The target is DarP, a bacterial dual-action ribosomal maturation protein. The site considered here is mostly helical, with adjoining loops, and mixes many charged side chains with a few nonpolar ones.

Target sequence: MVGLYQAGPSTDLHGDRHARILAPPETACPDMTDDVDQDGSYDERPSKSARKRQSDDLQALGEALIELSESELDALPLPEQLRDAVVLARRITAHGGLYRQKQYIGKLMRKIDAEPIREALDAKRTRERVEATRFHRIEQWRDRLLREGSEAVAALAAELPHIDSKAIGKLTERARKEQEQSSQKVTPAGRELFRVLRDALSNTAP

The starting design is a 73-residue minibinder: MAKEELIEFLKEGEENPDFSPEAKEKFKKIREDLESKKISISEAMNSVLFVLLDEDNTPLAAEKRLMKIIGNL

The two are predicted to dock like this:
């Protein structure tokens, strides 16, 4: 009748969700729409695999919240119900109770916009990887300096032209001598070399 | 895995006679805060590193082990 007025893209793009035309997007809500297929009656709607994958992703995301520190959890824009459910999960020691609480958290995750939570956790993981990479670079350079001496000092200065290569060279030479006398312990110059490298590498983009 | 490895490192350090009583007390505090989720794994690793850098008798093997744990993060 007034199909022109109704031809907004949103209605036709909901066609797949309308595949349950029979029943609307229970993706917002109900395990019920998905349950129809579990009774041995296969629903051939093309989005079933995508819905399961999305639900599994949200389940995993919700479970990751349990492992956060207090400050990390507090920084997230969590609805109070979800926050309380996560805090409770941390205190459950019984295996069956924890399993049920994790399932409940997954259910809550499906009721909210989880994208801000995903972005925050991804940002956290990125920061952690960057920090681990930075520490690894510091150790690699210190080990190379101790092994190669002035050759490594020159290589470091080429990569980081702003450093005081004379000071690092003197410190490296002292650390190498100390290591000859005490190979089982971190020596004073070795500790200072680590600190100097940490500072120098912190002044560069990762 | 990295969290469990760091907790094990801290428990062993709390009992290691090579560390001063002050360092052992700091390890215990960091471990308790990590297990109770008062601090993140990254915060704990940084704190442990500072303890090792301030300690006069840090075994080289302990520092190398910490760096390996950090690399597993």
């Amino acid at each position: 009748m007034v199909g022109l007025y109704q031809a907004g893209p949103s209605t036709d793009l909901h066609g797949d969700r309308h595949a349950r035309i029979l029943a609307p997007p229970e993706t917002a809500c109900p395990d019920m729409t998905d349950d129809v297929d579990q009774d041995g009656s296969y629903d051939e709607r093309p989005s079933k695999s995508a819905r399961k994958r999305q639900s599994d992703d949200l389940q995993a995301l919700g479970e990751a919240l349990i492992e956060l520190s207090e400050s990390e959890l507090d920084a997230l824009p969590l609805p109070e119900q979800l926050r309380d459910a996560v805090v409770l999960a941390r205190r459950i020691t019984a295996h069956g109770g924890l399993y049920r609480q994790k399932q409940y958290i997954g259910k809550l995750m499906r009721k909210i916009d989880a994208e801000p939570i995903r972005e925050a956790l991804d940002a956290k993981r990125t920061r952690e990887r960057v920090e681990a990479t930075r520490f690894h670079r510091i150790e690699q350079w210190r080990d190379r300096l101790l092994r190669e001496g002035s050759e490594a000092v020159a290589a470091l200065a080429a990569e980081l032209p702003h450093i005081d290569s004379k000071a690092i060279g003197k410190l490296t030479e002292r650390a190498r001598k100390e290591q000859e006398q005490s190979s089982q312990k971190v020596t004073p110059a070795g500790r200072e070399l680590f600190r100097v490298l940490r500072d120098a590498l912190s002044n560069t983009a990762p | 895995m990295a969290k469990e490895e760091l907790i094990e490192f801290l428990k062993e350090g709390e009992e290691n006679p090579d560390f001063s009583p002050e360092a052992k007390e700091k390890f215990k505090k960091i471990r308790e805060d990590l297990e109770s989720k008062k601090i993140s794994i990254s915060e704990a690793m940084n704190s442990v590193l500072f303890v090792l850098l301030d300690e006069d008798n840090t075994p080289l093997a302990a520092e190398k082990r910490l760096m390996k744990i950090i690399g597993n993060l």

All structures and binding outcomes here are computer predictions, not measurements. Each trial alters the reference, the best design so far. Changes are always in the binder, and residues of DarP are marked as the target's.

Problem: What follows from E to Q at position 63 and G to D at position 71, both in helix 4?

Solution: The modelled interface deteriorates sharply. In the reference, E63 forms a salt bridge with target R142 and rests against target V186, while G71 has no stable partner. The variant cannot be placed reliably. Losing the charge pair is a plausible cause, though D71 may contribute.

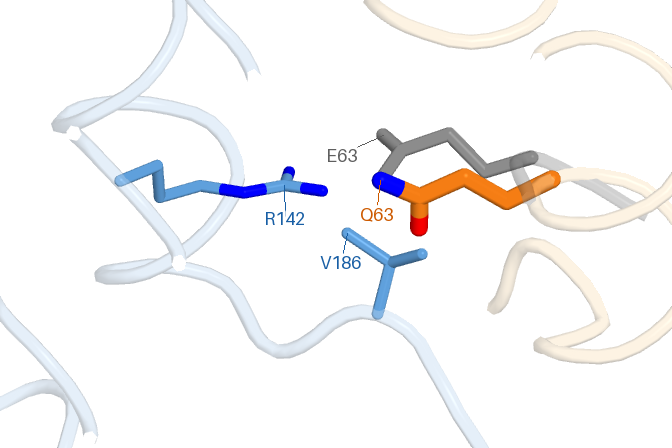
E to Q at position 63, overlaid on the earlier pose, with the old side chain gray, the new one orange and target R142 and V186 blue. In every panel, a dashed line is a polar contact in that particular model; some don't hold up in repeat predictions, and the text doesn't count them.

Problem: How does the design fare with K to G at position 37, in a loop, and M to K at position 67, in helix 4?

Solution: It ranks far lower, with no dependable docking arrangement. K37 ordinarily lies against target E67 and R90 and shares a backbone hydrogen bond with target E70, while M67 meets target E139 and F194. Glycine may loosen the loop, and lysine may fit poorly in methionine's place.

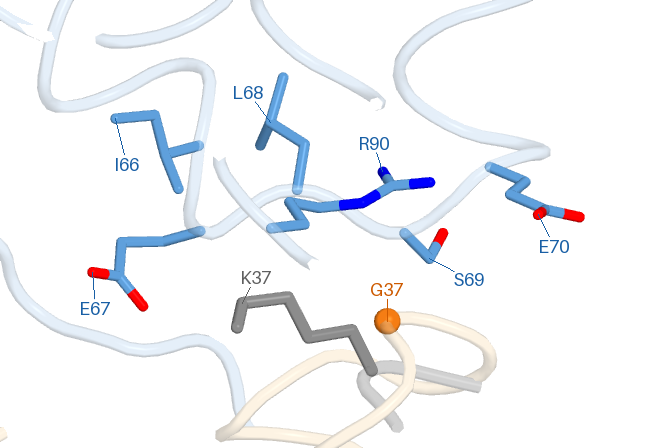
K to G at position 37, with target E67, E70 and R90.

Problem: What about F to Q at position 50 and L to W at position 53, in helix 3?

Solution: This pair ranks lower. Q50 gives up a faint contact with target R198. W53 keeps leucine's packing against target R191, F194 and R195 and reaches target R198, but loses the backbone hydrogen bond to target R195. L49 also parts from target F194, suggesting that the bulky ring disturbs how the helix sits.

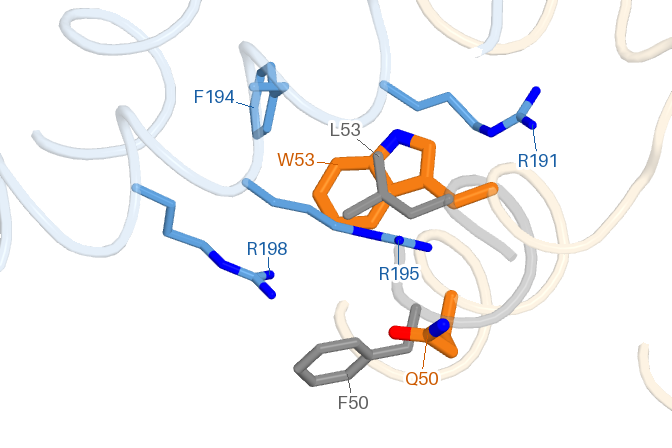
L to W at position 53 and F to Q at position 50, with target R191, F194, R195 and R198.

Problem: What is the effect of K to R at position 37 with L to K at position 49, in helix 3?

Solution: The modelled interface deteriorates greatly. R37 gains a salt bridge with target E67 and a hydrogen bond to the backbone of target I66, but brings its positive charge near target R90. K49 still meets target F135, yet both it and L53 lose target F194. A charged residue probably suits this aromatic patch poorly.

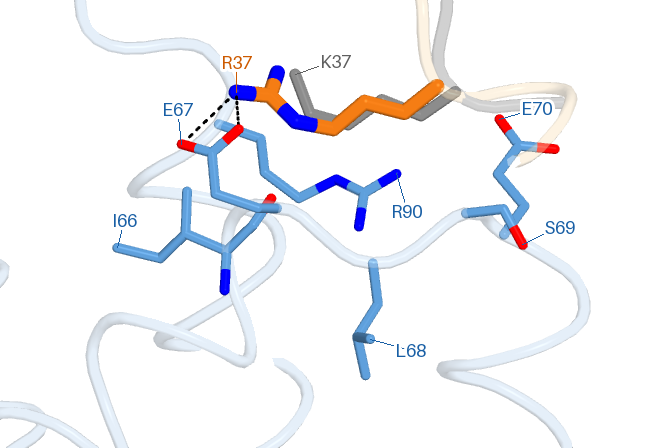
K to R at position 37, with target I66, E67, E70 and R90.

Problem: Where do K to P at position 38, in a loop, and L to S at position 60, in helix 4, leave the design?

Solution: It ranks much lower, and its placement becomes uncertain. K38 only grazes target E70, whereas L60 lies against target K185 and V186 and pairs its backbone with target Q184. Serine may be too small to support that target loop, or proline may distort the binder.

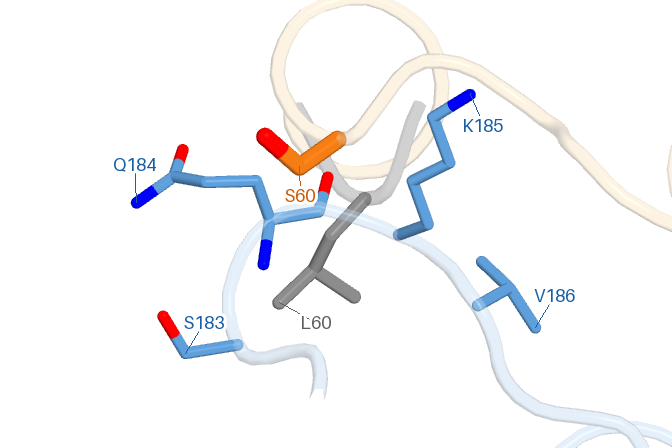
L to S at position 60, overlaid on the earlier pose, with target S183 through V186.

Problem: What comes of L to Y at position 49 and D to P at position 56, in the loop after helix 3?

Solution: The modelled interface improves, and both changes enter the reference. Y49 keeps leucine's partners, target F135 and F194. P56 gives up a salt bridge with target R191 and only brushes it and target V186. M67 shifts from target F194 to target F135, and L73 reaches target A132. Tyrosine may suit its aromatic neighbours and proline may stiffen the loop, but neither is tested alone.

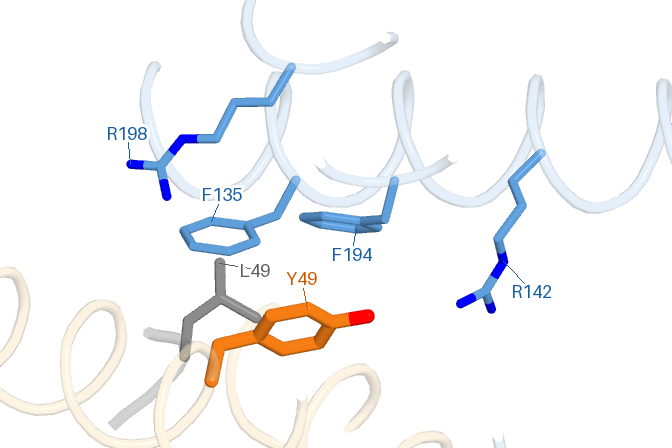
L to Y at position 49, with target F135, R142, F194 and R198.

Problem: What happens with Y to I at position 49, L to V at position 53, T to M at position 58, in a loop, and L to H at position 60?

Solution: The variant ranks far lower and has no trustworthy pose. In the reference, Y49 and L53 together cover target F135, F194 and nearby arginines, while T58 and L60 bond to the backbone of target V186 and Q184. Smaller, beta-branched residues in helix 3 may leave gaps, though any of the changes could be responsible.

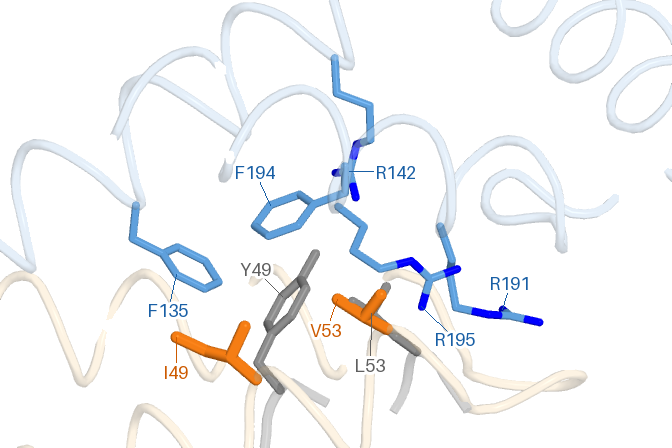
L to V at position 53 and Y to I at position 49, with target F135, R191, F194 and R195.

Problem: How do K to E at position 37 and I to L at position 39, in the same loop, compare with the reference?

Solution: The modelled interface deteriorates markedly. E37 makes a salt bridge with target R90 but loses lysine's packing against target I66 and E67. Position 39 skims target S69 either way. Although S40 gains target E72, L53 stops packing against target R191 and L73 leaves target A132. The new charge pair apparently cannot offset these losses.

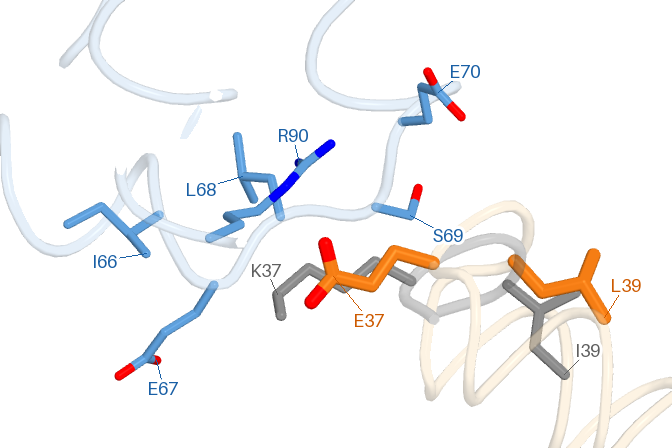
K to E at position 37 and I to L at position 39, with target I66 through E70 and R90.

Problem: What do M to K at position 67 and I to F at position 70, in helix 4, bring?

Solution: The design ranks much lower. K67 forms a salt bridge with target D143 but loses methionine's packing and backbone hydrogen bond with target H136. F70 keeps target A132 and F135, and K37 gains a salt bridge with target E67. Losing target H136, or crowding by the larger ring, may outweigh the added charge pairs.

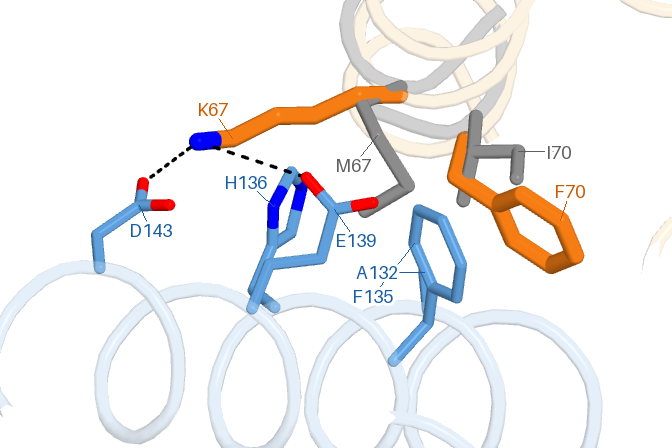
M to K at position 67 and I to F at position 70, with target A132, F135, H136, E139 and D143.

Problem: What if a trial combines K to N at position 3, in helix 1, I to Y at position 41 and N to M at position 46, in helix 3, and P to E at position 56?

Solution: The modelled interface deteriorates severely. Where contacts were faint, N3 hydrogen-bonds to target E67, M46 meets target E131 and F135, and the E56 backbone bonds to target R191. Y41 loses a light touch on target E128, and I70 leaves target F135. The contacts, mostly gains, do not readily explain the result.

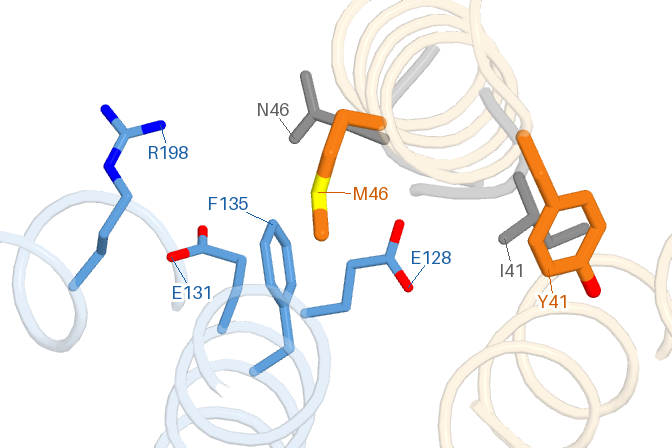
N to M at position 46 and I to Y at position 41, with target E128, E131, F135 and R198.

Problem: How does the design respond to L to I at position 60 and M to S at position 67?

Solution: It ranks higher and becomes the reference. I60 retains the backbone bond to target Q184 and extends its packing to target V186. S67 replaces methionine's packing with side-chain hydrogen bonds to target H136 and E139, while L73 loses target A132. A small hydroxyl plausibly suits these polar neighbours, but the gain may come from either change.

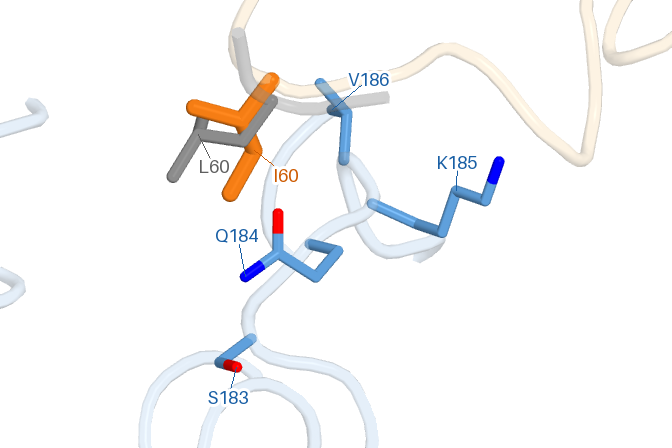
L to I at position 60, with target S183 through V186.

Problem: What results from F to S at position 50 and E to N at position 63?

Solution: The modelled interface deteriorates. S50 loses phenylalanine's contacts with target M1 and R198. The shorter, neutral N63 drops the salt bridge with target R142 and scarcely reaches target V186. Gains elsewhere, including a hydrogen bond from Y49 to target E139, seem insufficient to compensate.

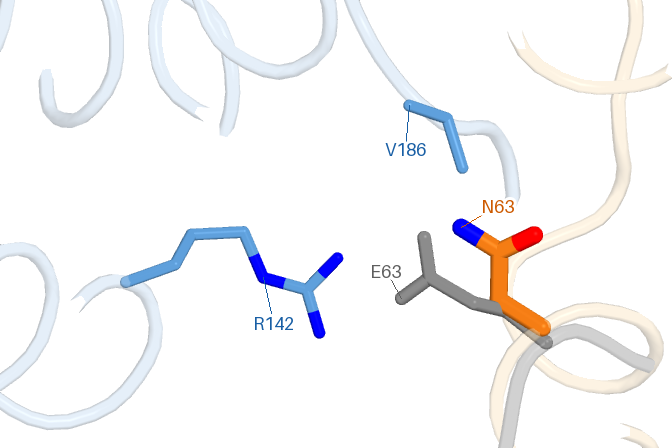
E to N at position 63, with target R142 and V186.

Problem: What about F to Y at position 19, in a loop, F to D at position 50, R to Q at position 65, in helix 4, and I to V at position 70?

Solution: The modelled interface improves, and all four are carried forward. D50 turns packing against target R198 into a salt bridge, and V70 keeps target A132 and F135. Positions 19 and 65 have no lasting target contact before or after. S42 and N57 gain hydrogen bonds to target E131 and K185, respectively. The new charge pair is an attractive explanation, but it is not isolated.

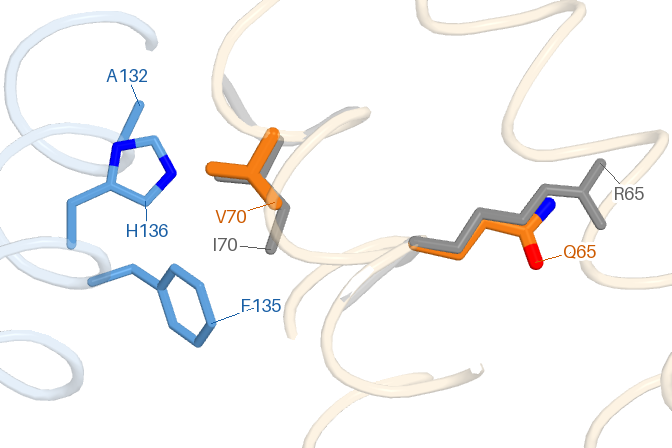
I to V at position 70 and R to Q at position 65, with target A132, F135 and H136.

Problem: Where does a variant with T to I at position 58 and V to A at position 70 stand?

Solution: It ranks far lower. I58 keeps its backbone bond with target V186 and adds packing against target R191, while A70 no longer reaches target A132. Polar links also vanish between D54 and target R195, N57 and target K185, and the S67 backbone and target H136. Alanine may be too small, or isoleucine may unsettle the loop.

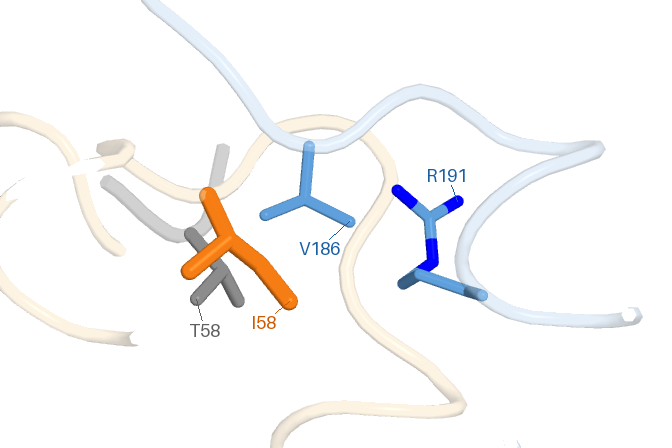
T to I at position 58, with target V186 and R191.

Problem: What follows from Y to T at position 49 and L to D at position 53?

Solution: The modelled interface deteriorates steeply, leaving no reliable pose. In the reference, Y49 covers target F135 and L53 nestles against target R191, F194 and R195. Smaller polar residues probably strip away this nonpolar contact, even with arginines nearby to attract aspartate.

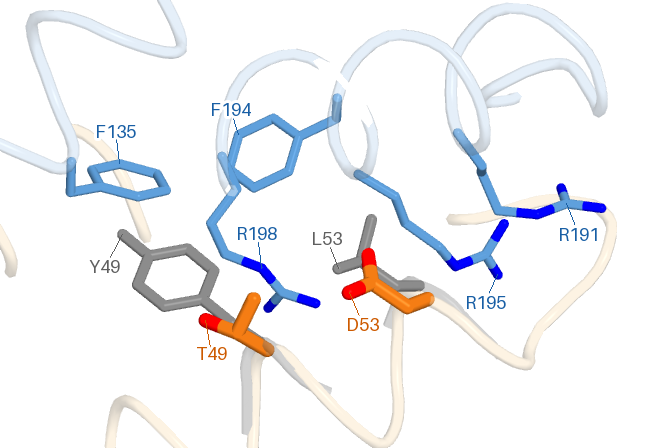
L to D at position 53 and Y to T at position 49, overlaid on the earlier pose, with target F135, R191, F194 and R195.

The best design overall carries Y19, Y49, D50, P56, I60, Q65, S67 and V70. It ranks far higher than the start, and its interface is predicted with confidence.

Final sequence: MAKEELIEFLKEGEENPDYSPEAKEKFKKIREDLESKKISISEAMNSVYDVLLDEPNTPIAAEKQLSKIVGNL

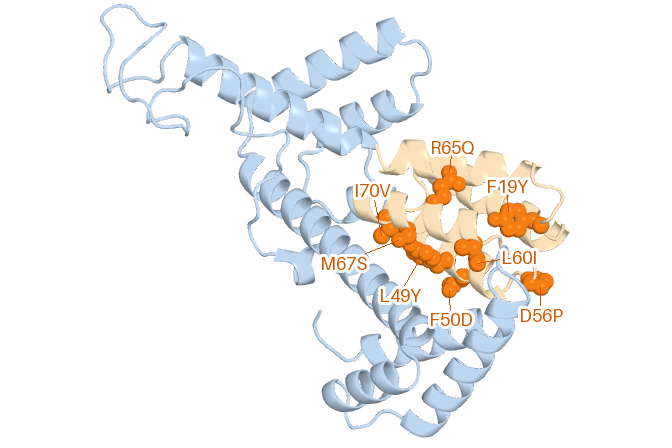
The final complex, with the target pale blue, the binder pale orange and side chains that differ from the start as orange spheres.

Because changes come in groups, preferences at single positions remain inferences. The predictions favor a nonpolar centre, with tyrosine at 49 against target F135, leucine at 53 against target F194 and its flanking arginines, and valine or isoleucine at 70 against target A132 and F135. Around it, they favor acidic residues at 50, 54 and 63, facing target R198, R195 and R142, and serine at 67 beside target H136 and E139. Threonine at 58 and isoleucine at 60, with proline nearby at 56, hold the backbone of the target's Q184 to V186 loop, while lysine at 37 lies along target I66, E67 and R90.

The predictions disfavor designs with charged or smaller residues at 49 and 53, tryptophan at 53, a neutral amide at 63, lysine at 67, alanine or phenylalanine at 70, or glycine, arginine or glutamate at 37. They also caution against adding a salt bridge at the expense of packing in the nonpolar centre.